Researcher: The target is N-acetyltransferase YesJ from Bacillales: MDYQILKPTIAEHIEVAVAEPKDADEIMDLLIEIAEWFRSRGSKQWAALLEGRDDHKTAEVIHSRRVFIFKDGEEIAGMVILLDRPSPWDIRLWGEDRAYEGDGTIYVHRLAVKRKYAGRGLGRNILNWCSSGIRFPGKHCLRLDCVGYNETLKSFYMQNGFTYLGDEHGYSLFTKELE

The starting minibinder is: SLLFFSKNKNVNNPDEYPKGFKEEFKKIDGYDVIKMYFDGEILIVDLLFYVYYVLDSYELDNKFADVLRSGLSNEEKKEKAEKLLKEYKEKLKQ

Co-folded model of the target and the binder:
């Protein structure tokens, strides 16, 4: 039994779709744009993308239908990866025991808003959609992480119902129970 | 020590860990990495990192995780992991 999308939009005129292989180039362009924006602000977040390395293997994950895009007409305004099993990254940060505990977790990765759409609350809308706009059978919580030095992101997650669980390897860990 | 990957003090930024891991492990044959895991020289996360970052396969990593976390004996897990690796290498030649 697989997921069901419960809410087909996140804002007026911004519709949810499951990414397909034809979307991969536009998705990668969006991610690189964000990485360049981070670099312009002195942050090393997502710097691997600027070296041509995608540690989340977005193109492959598209084939598993776990990449979600948020479209304004034909344009991708934002995206998120939702994994219903821990990646090796998650296992490293959460530890084997927590990563596999109960199998009731969705891991949120690559939540991104295209710079053209910044400042409109779409990041919050996407995050809220992850909580209530989609249902994975048997999943009762969300987990995510961010670099520990990004206080803006940490505050953003806590303001949106996530609980801070501490730092591992320079990253701050967060969880949110699903209803 | 081969526990380097699990206890590397120089990798405080996970974004840099995959690059360092890849540079160190790209020279090691995948069958030897599997052996290292079953001999207790590395942790499950190190073997899965090898599959994910060095062999560069999301799908193979998922299959390895399923085998390694199954209820099978360690002997059976090793045989299945080696078979998965063999099949993957054969697919790359096509």
């Amino acid at each position: 039994m697989d997921y069901q999308i419960l809410k087909p939009t996140i804002a007026e005129h911004i519709e949810v779709a499951v990414a397909e292989p034809k979307d991969a180039d536009e998705i990668m362009d969006l991610l690189i744009e964000i990485a360049e924006w981070f670099r312009s602000r002195g942050s090393k977040q997502w710097a691997a993308l600027l070296e041509g390395r995608d540690d989340h293997k977005t193109a492959e994950v598209i084939h598993s239908r776990r990449v979600f895009i948020f479209k304004d007409g034909e344009e991708i305004a934002g995206m998120v990866i939702l994994l219903d099993r821990p990646s090796p990254w998650d296992i490293r940060l959460w530890g084997e025991d927590r990563a596999y505990e109960g199998d009731g977790t969705i891991y949120v990765h690559r939540l991104a808003v295209k710079r053209k759409y910044a400042g409109r609350g779409l990041g919050r809308n996407i995050l809220n959609w992850c909580s209530s706009g989609i249902r994975f059978p048997g999943k009762h919580c969300l987990r995510l992480d961010c670099v520990g030095y990004n206080e803006t992101l940490k505050s953003f997650y806590m303001q949106n119902g996530f609980t801070y669980l501490g730092d591992e390897h320079g990253y701050s860990l967060f969880t949110k129970e699903l209803e | 020590s081969l526990l380097f990957f699990s206890k590397n003090k120089n990798v405080n930024n996970p974004d840099e860990y995959p690059k360092g891991f890849k540079e160190e492990f790209k020279k090691i044959d995948g069958y030897d990495v599997i052996k290292m895991y079953f001999d207790g020289e590395i942790l499950i996360v190190d073997l899965l990192f090898y599959v994910y970052y060095v062999l560069d396969s999301y799908e193979l990593d998922n299959k390895f995780a399923d085998v390694l976390r199954s209820g099978l004996s360690n002997e059976e897990k090793k045989e299945k992991a080696e078979k998965l690796l063999k099949e993957y290498k054969e697919k790359l030649k096509q």

Modeller: Every structure and every effect on binding discussed here is predicted by computation, not measured.

Researcher: What does D15I do to the starting design?

Modeller: It is predicted to bind far worse. The binder's Asp15, in helix 1, hydrogen-bonds through its backbone to the target's Arg53 but sits near the like-charged Asp55. Isoleucine removes that repulsion, yet the variant has no reliable placement, so a polar residue may matter more here. The starting design remains the incumbent, the best so far.

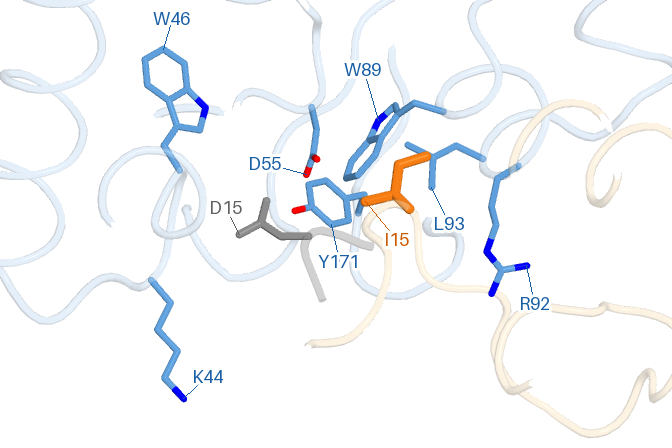
D15I is laid onto the earlier pose near the target's Asp55, Trp89 and Arg92, with the old side chain gray, the new one orange and target residues blue. The close-ups each come from a single predicted structure, whose polar contacts are dashed; the discussion ignores those that don't recur across predictions.

Researcher: What about Y52K+R69F?

Modeller: A large predicted loss, so both are dropped. The binder's Tyr52, in helix 3, hydrogen-bonds to the target's Asp55 backbone and lies against Lys57 and Pro88. Its Arg69, in helix 4, rests on the target's Tyr100. Lysine beside Lys57 could be repelled, but with no dependable pose, neither substitution can be singled out.

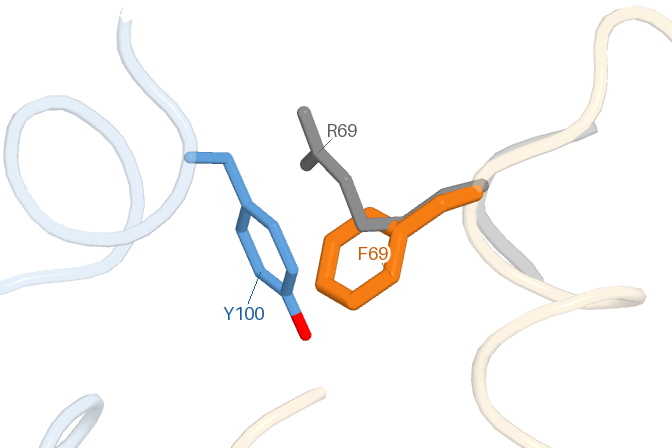
R69F is laid onto the earlier pose beside the target's Tyr100.

Researcher: And F5N+Y58E?

Modeller: Predicted affinity falls sharply, and the incumbent stays. The binder's Phe5, in a loop, only grazes the target's Arg92, while its Tyr58 in helix 4 covers the target's Glu60 and Val61. Replacing that ring with an acid beside Glu60 is plausibly unfavorable, though the variant's position is too uncertain to tell.

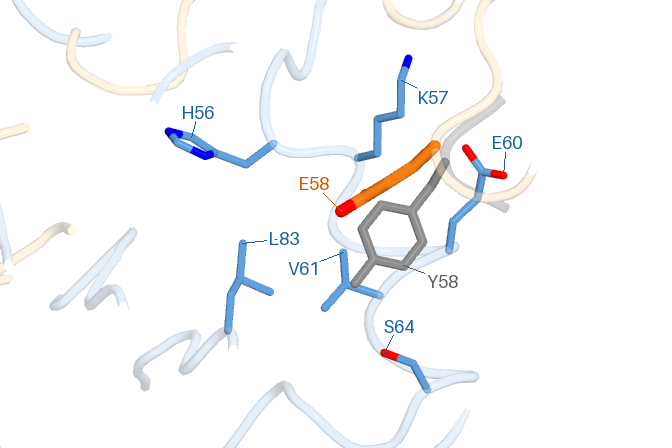
Y58E is laid onto the earlier pose near the target's Lys57, Glu60 and Val61.

Researcher: How does N12T+I44F fare?

Modeller: It is predicted to bind better and becomes the incumbent. In helix 3, the binder's Ile44 meets the target's Glu96, whereas Phe44 also reaches Ile91 and Tyr100, good partners for an aromatic ring. The binder's loop loses Asn12's backbone hydrogen bond to the target's Gly170, and Thr12 just brushes His169. The ring seems the likelier source of the gain, but it is not isolated.

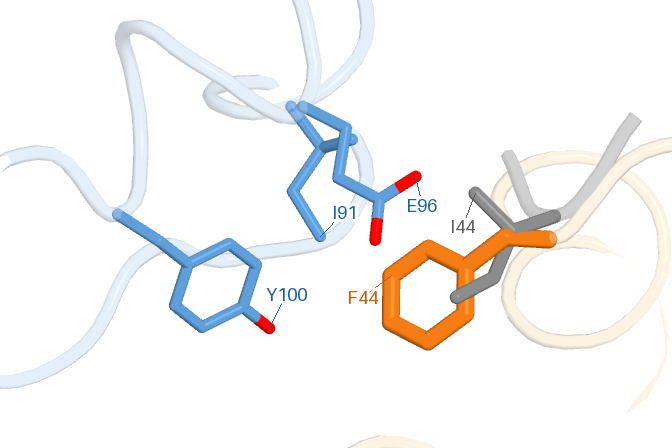
I44F is shown with the target's Ile91, Glu96 and Tyr100.

Researcher: What follows from P14M+Y52I?

Modeller: Predicted affinity is much lower, and neither is kept. The binder's Pro14, in helix 1, nestles against the target's Trp89 and Tyr171. Isoleucine at 52 lacks tyrosine's flat ring and hydroxyl. Either change could be responsible, since no trustworthy complex emerges.

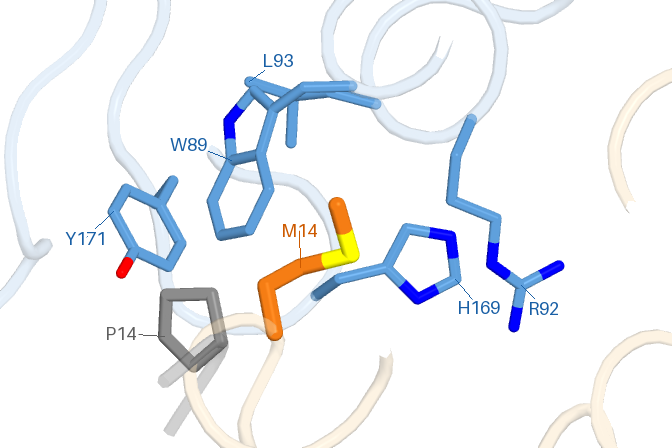
P14M is shown near the target's Trp89, His169 and Tyr171.

Researcher: And the trial of F44N+Y52Q?

Modeller: It is predicted to weaken binding greatly and is discarded. The new contacts cannot be established, but small amides replace the binder's rings beside the target's Ile91 and Tyr100 at one spot and Lys57 and Pro88 at the other. They probably cover those surfaces poorly.

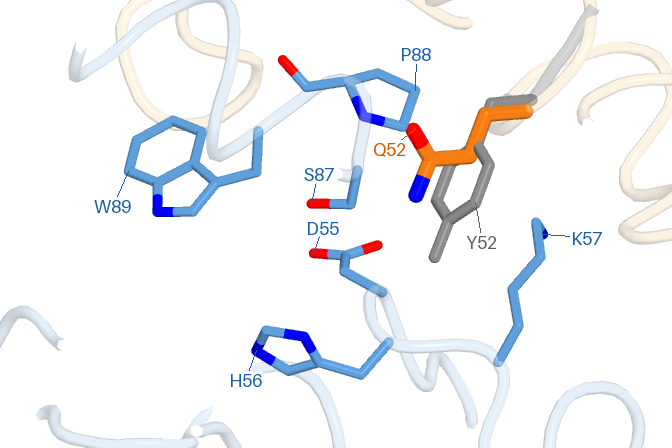
Y52Q is laid onto the earlier pose near the target's Asp55, Lys57 and Pro88.

Researcher: What does V11W+D15L give?

Modeller: A predicted loss, leaving the incumbent in place. The binder's Trp11, in a loop, leans on the target's Arg92 and His169, which valine hardly reaches. Leu15 meets the target's Asp55, Pro88 and Trp89, but gives up aspartate's hydrogen bonds to Ala47 and Arg53. The binder shifts, and its Tyr52 loses the bond to Asp55. The added hydrophobic contact apparently fails to compensate.

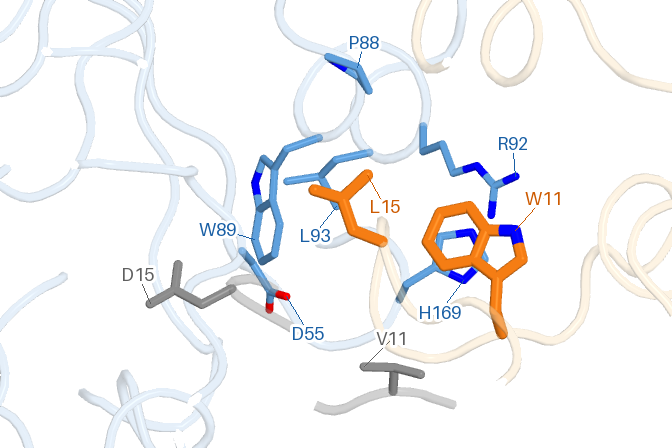
D15L and V11W are shown near the target's Asp55, Trp89, Arg92 and His169, with the old binder laid onto the new pose.

Researcher: What happens with F49M+R69F?

Modeller: This pair is predicted to bind much worse and is set aside. The binder's Phe49, in helix 3, sits against the target's Pro88, Trp89 and Arg92. In the incumbent, its Arg69 forms a salt bridge with the target's Glu96, which phenylalanine cannot do. Losing the ring or the charge could explain why no convincing pose appears.

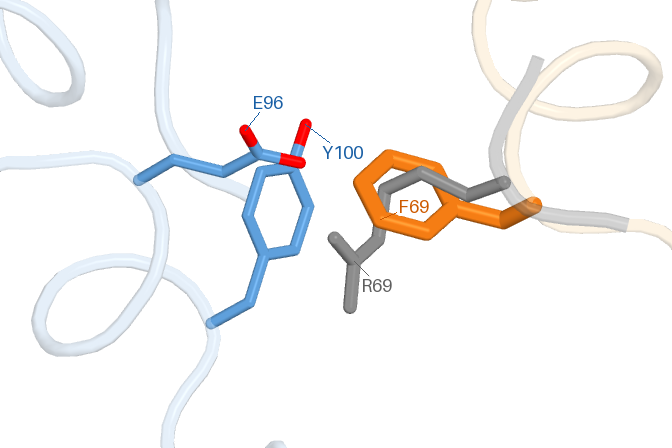
R69F is laid onto the earlier pose beside the target's Glu96 and Tyr100.

Researcher: And Y53M alone?

Modeller: Predicted affinity falls, so tyrosine stays. The binder's Tyr53, in helix 3, lies against the target's Asp55. Methionine touches both Asp55 and Lys57, but the binder's neighboring Tyr52 loses its hydrogen bonds to them. The ring may help seat this stretch of helix.

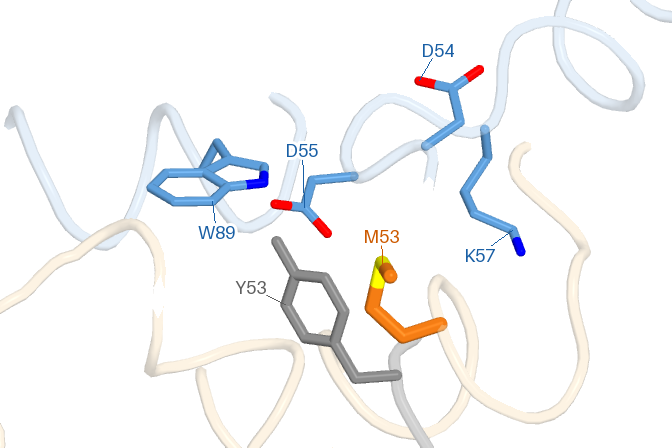
Y53M is shown with the target's Asp55, Lys57 and Trp89.

Researcher: How about V11I+P14K?

Modeller: Together they are predicted to strengthen binding, and both are carried forward. The binder's Ile11 makes fuller contact than valine with the target's Arg92 and His169. Lys14 keeps proline's contacts with the target's Trp89 and Tyr171, adding a backbone hydrogen bond to Tyr171 and a salt bridge to Asp145. Lysine's long chain and charged tip seem suited to this spot, though the credit is shared.

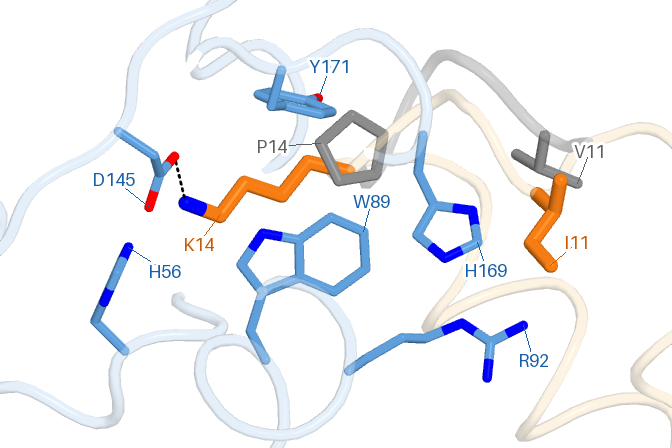
P14K and V11I are shown with the target's Trp89, Arg92, Asp145, His169 and Tyr171.

Researcher: What does Y53G do?

Modeller: Predicted affinity drops steeply, and the incumbent holds. Glycine gives up the tyrosine's contact with the target's Asp55 and scarcely reaches Lys57, while the binder's Asp15 loses its hold on the target's Ala47 and Ala48. Glycine may also loosen the helix. Taken with methionine, this suggests the position benefits from a bulky ring.

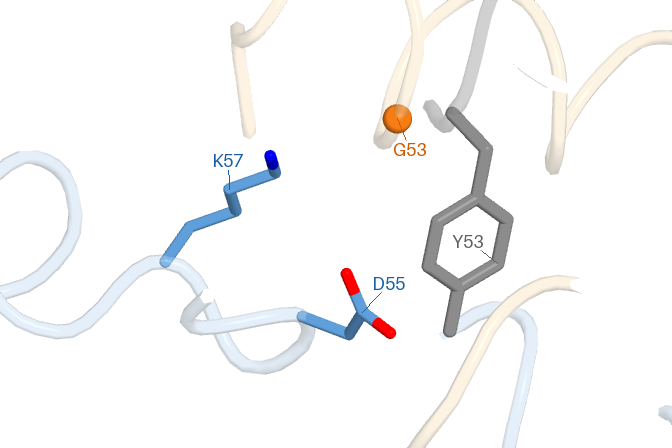
Y53G is shown beside the target's Asp55 and Lys57.

Researcher: And P18I?

Modeller: A predicted gain, making this the incumbent. The binder's Pro18, in helix 1, only skims the target's Arg53 and Asp55, while isoleucine settles against Asp55, perhaps filling a gap. The binder's Lys14 trades its salt bridge to the target's Asp145 for a hydrogen bond to His56, so that bridge appears dispensable.

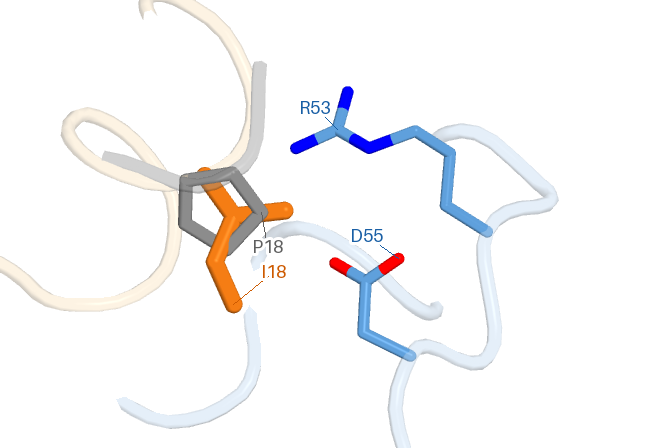
P18I is shown beside the target's Arg53 and Asp55.

Researcher: What comes of D61S+A65P?

Modeller: Predicted affinity rises, and both are kept. In the binder's helix 4, Ser61 has less contact than aspartate with the target's Pro88, and Pro65 is as marginal to Arg85 and Tyr100 as alanine. Elsewhere, the binder's Thr12 closes onto the target's His169 and Gly170. The local contacts do not explain the gain.

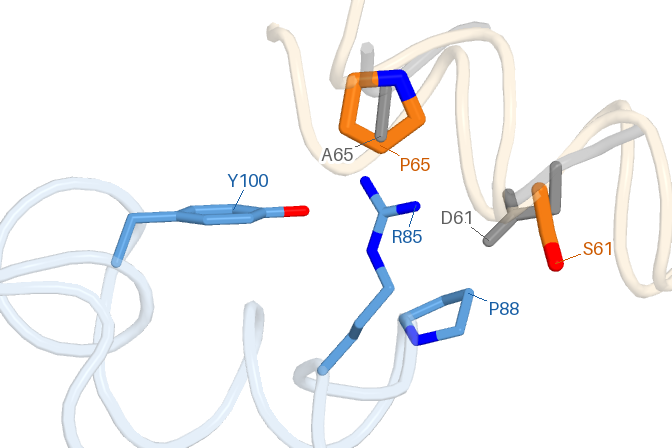
A65P and D61S are shown near the target's Arg85, Pro88 and Tyr100.

Researcher: What about K14P+R69K?

Modeller: It is predicted to bind worse, so neither stays. The binder's Lys69 preserves arginine's salt bridge to the target's Glu96 and its contact with Tyr100. Pro14 still meets the target's Trp89 and Tyr171 but loses the backbone hydrogen bond to Tyr171. That fits a preference for lysine at 14, without clearing the other substitution.

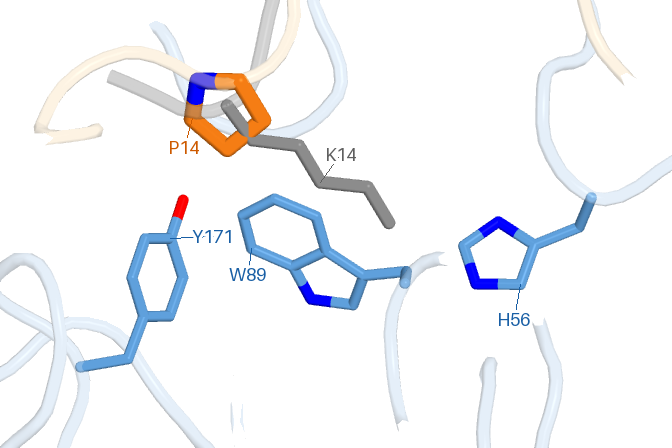
K14P is shown with the target's His56, Trp89 and Tyr171.

Researcher: And K9Y+F44K?

Modeller: Predicted affinity is lower, and the incumbent is unchanged. The binder's Lys9, in a loop, grazes the target's His169, and tyrosine finds no lasting partner. The binder's Lys44 gains a salt bridge with the target's Glu96 but leaves Ile91 and Tyr100. Covering those residues probably matters more than pairing the charge.

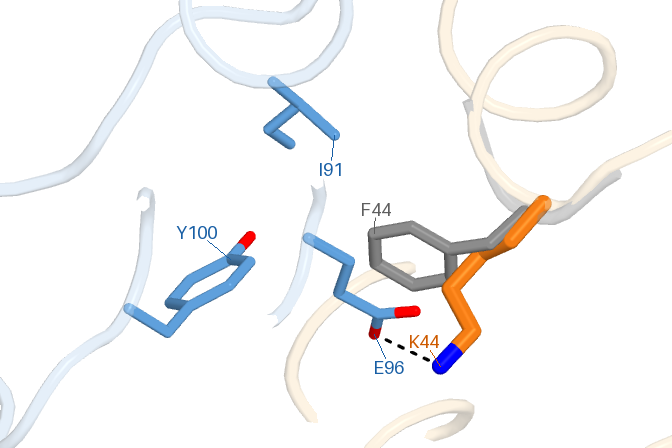
F44K is shown with the target's Ile91, Glu96 and Tyr100.

Researcher: How does K22I compare?

Modeller: Predicted affinity is about the same, and it is not adopted. The binder's Lys22, in helix 1, sits near the target's like-charged Arg53. Isoleucine removes that charge and makes little contact, which suggests the repulsion costs little.

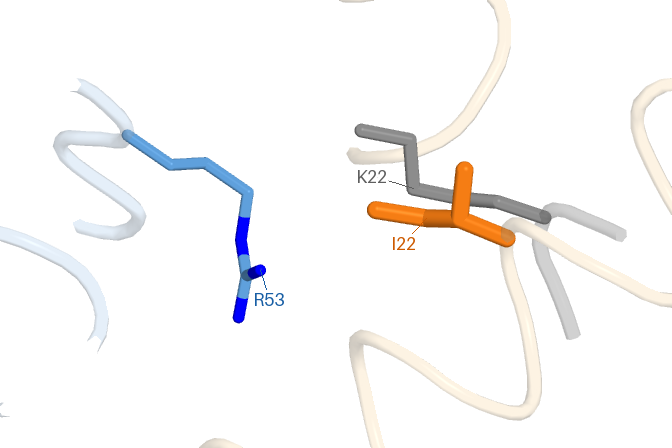
K22I is shown beside the target's Arg53.

Researcher: What does L3S do?

Modeller: It is predicted to bind better and takes over as the incumbent. Neither leucine nor serine at this binder loop position touches the target consistently. Nearby, the binder's Phe5 and the Asn8 backbone engage the target's Arg92, and the Lys9 backbone hydrogen-bonds to His169. The effect seems indirect, perhaps through a repositioned loop.

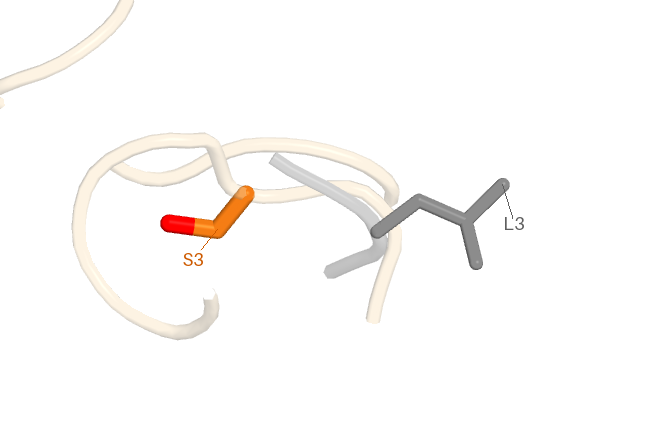
L3S is shown with the old binder laid onto the new pose and no target residue close enough to draw.

Researcher: And I18V+Y52F?

Modeller: Predicted affinity is essentially unchanged, so the incumbent stays. The binder's Ile18 now only brushes the target's Asp55, and valine loses even that. Phe52 gives up the hydrogen bond to the Asp55 backbone but retains the contacts with Asp55, Lys57 and Pro88, and the backbone bond to Lys57. The ring appears to matter more than the hydroxyl.

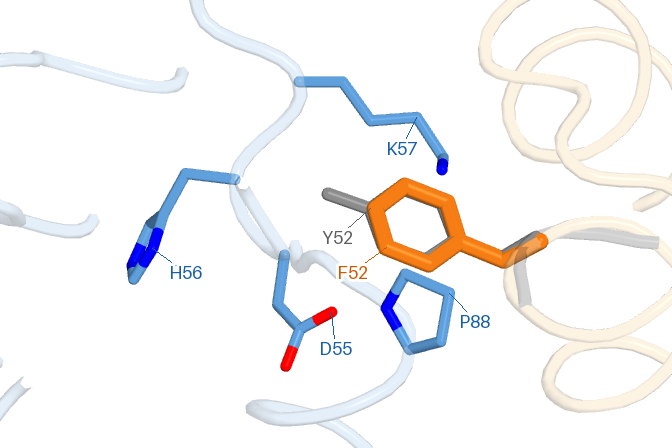
Y52F is shown with the target's Asp55, His56, Lys57 and Pro88.

Researcher: Which design is best overall?

Modeller: The one carrying L3S+V11I+N12T+P14K+P18I+I44F+D61S+A65P, which is predicted to bind far better than the start, with a confidently modelled interface. Its sequence is: SLSFFSKNKNITNKDEYIKGFKEEFKKIDGYDVIKMYFDGEILFVDLLFYVYYVLDSYELSNKFPDVLRSGLSNEEKKEKAEKLLKEYKEKLKQ

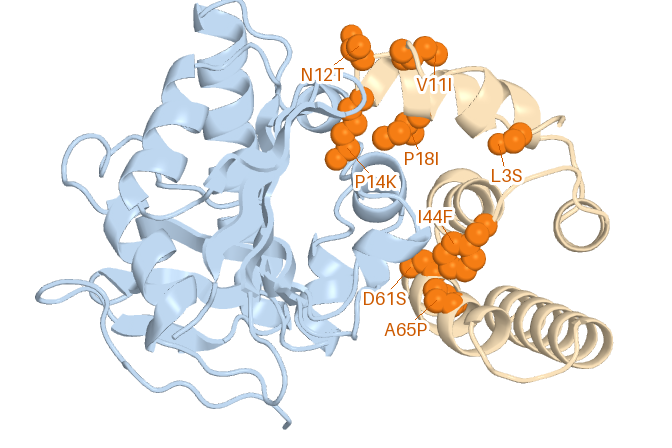
The final complex has the target in pale blue, the binder in pale orange and the side chains that differ from the start as orange spheres.

Researcher: What does this target want from a binder?

Modeller: The predictions favor aromatic rings along the binder's helices 3 and 4. Phe44 covers the target's Ile91 and Tyr100, Phe49 its Pro88, Trp89 and Arg92, and Tyr58 its Glu60 and Val61. Tyrosine or phenylalanine at 52, with Tyr53, covers the target's Asp55 and Lys57 loop. Of these positions, only 53 is varied alone.

Around the rings, the models favor a polar Asp15 by the target's Arg53, Lys14 against its Trp89 and Tyr171, and Arg69 paired with its Glu96. The binder's Asp56 and Asp66, never varied, pair with the target's Lys57 and Arg85. Isoleucine at 18 and serine at 3 each bring a predicted gain, the latter apparently by helping the binder's N-terminal loop meet the target's Arg92 and His169.

The predictions argue against replacing the rings with small, flexible or charged side chains, even for a new salt bridge, and against making position 15 hydrophobic to escape a nearby like charge.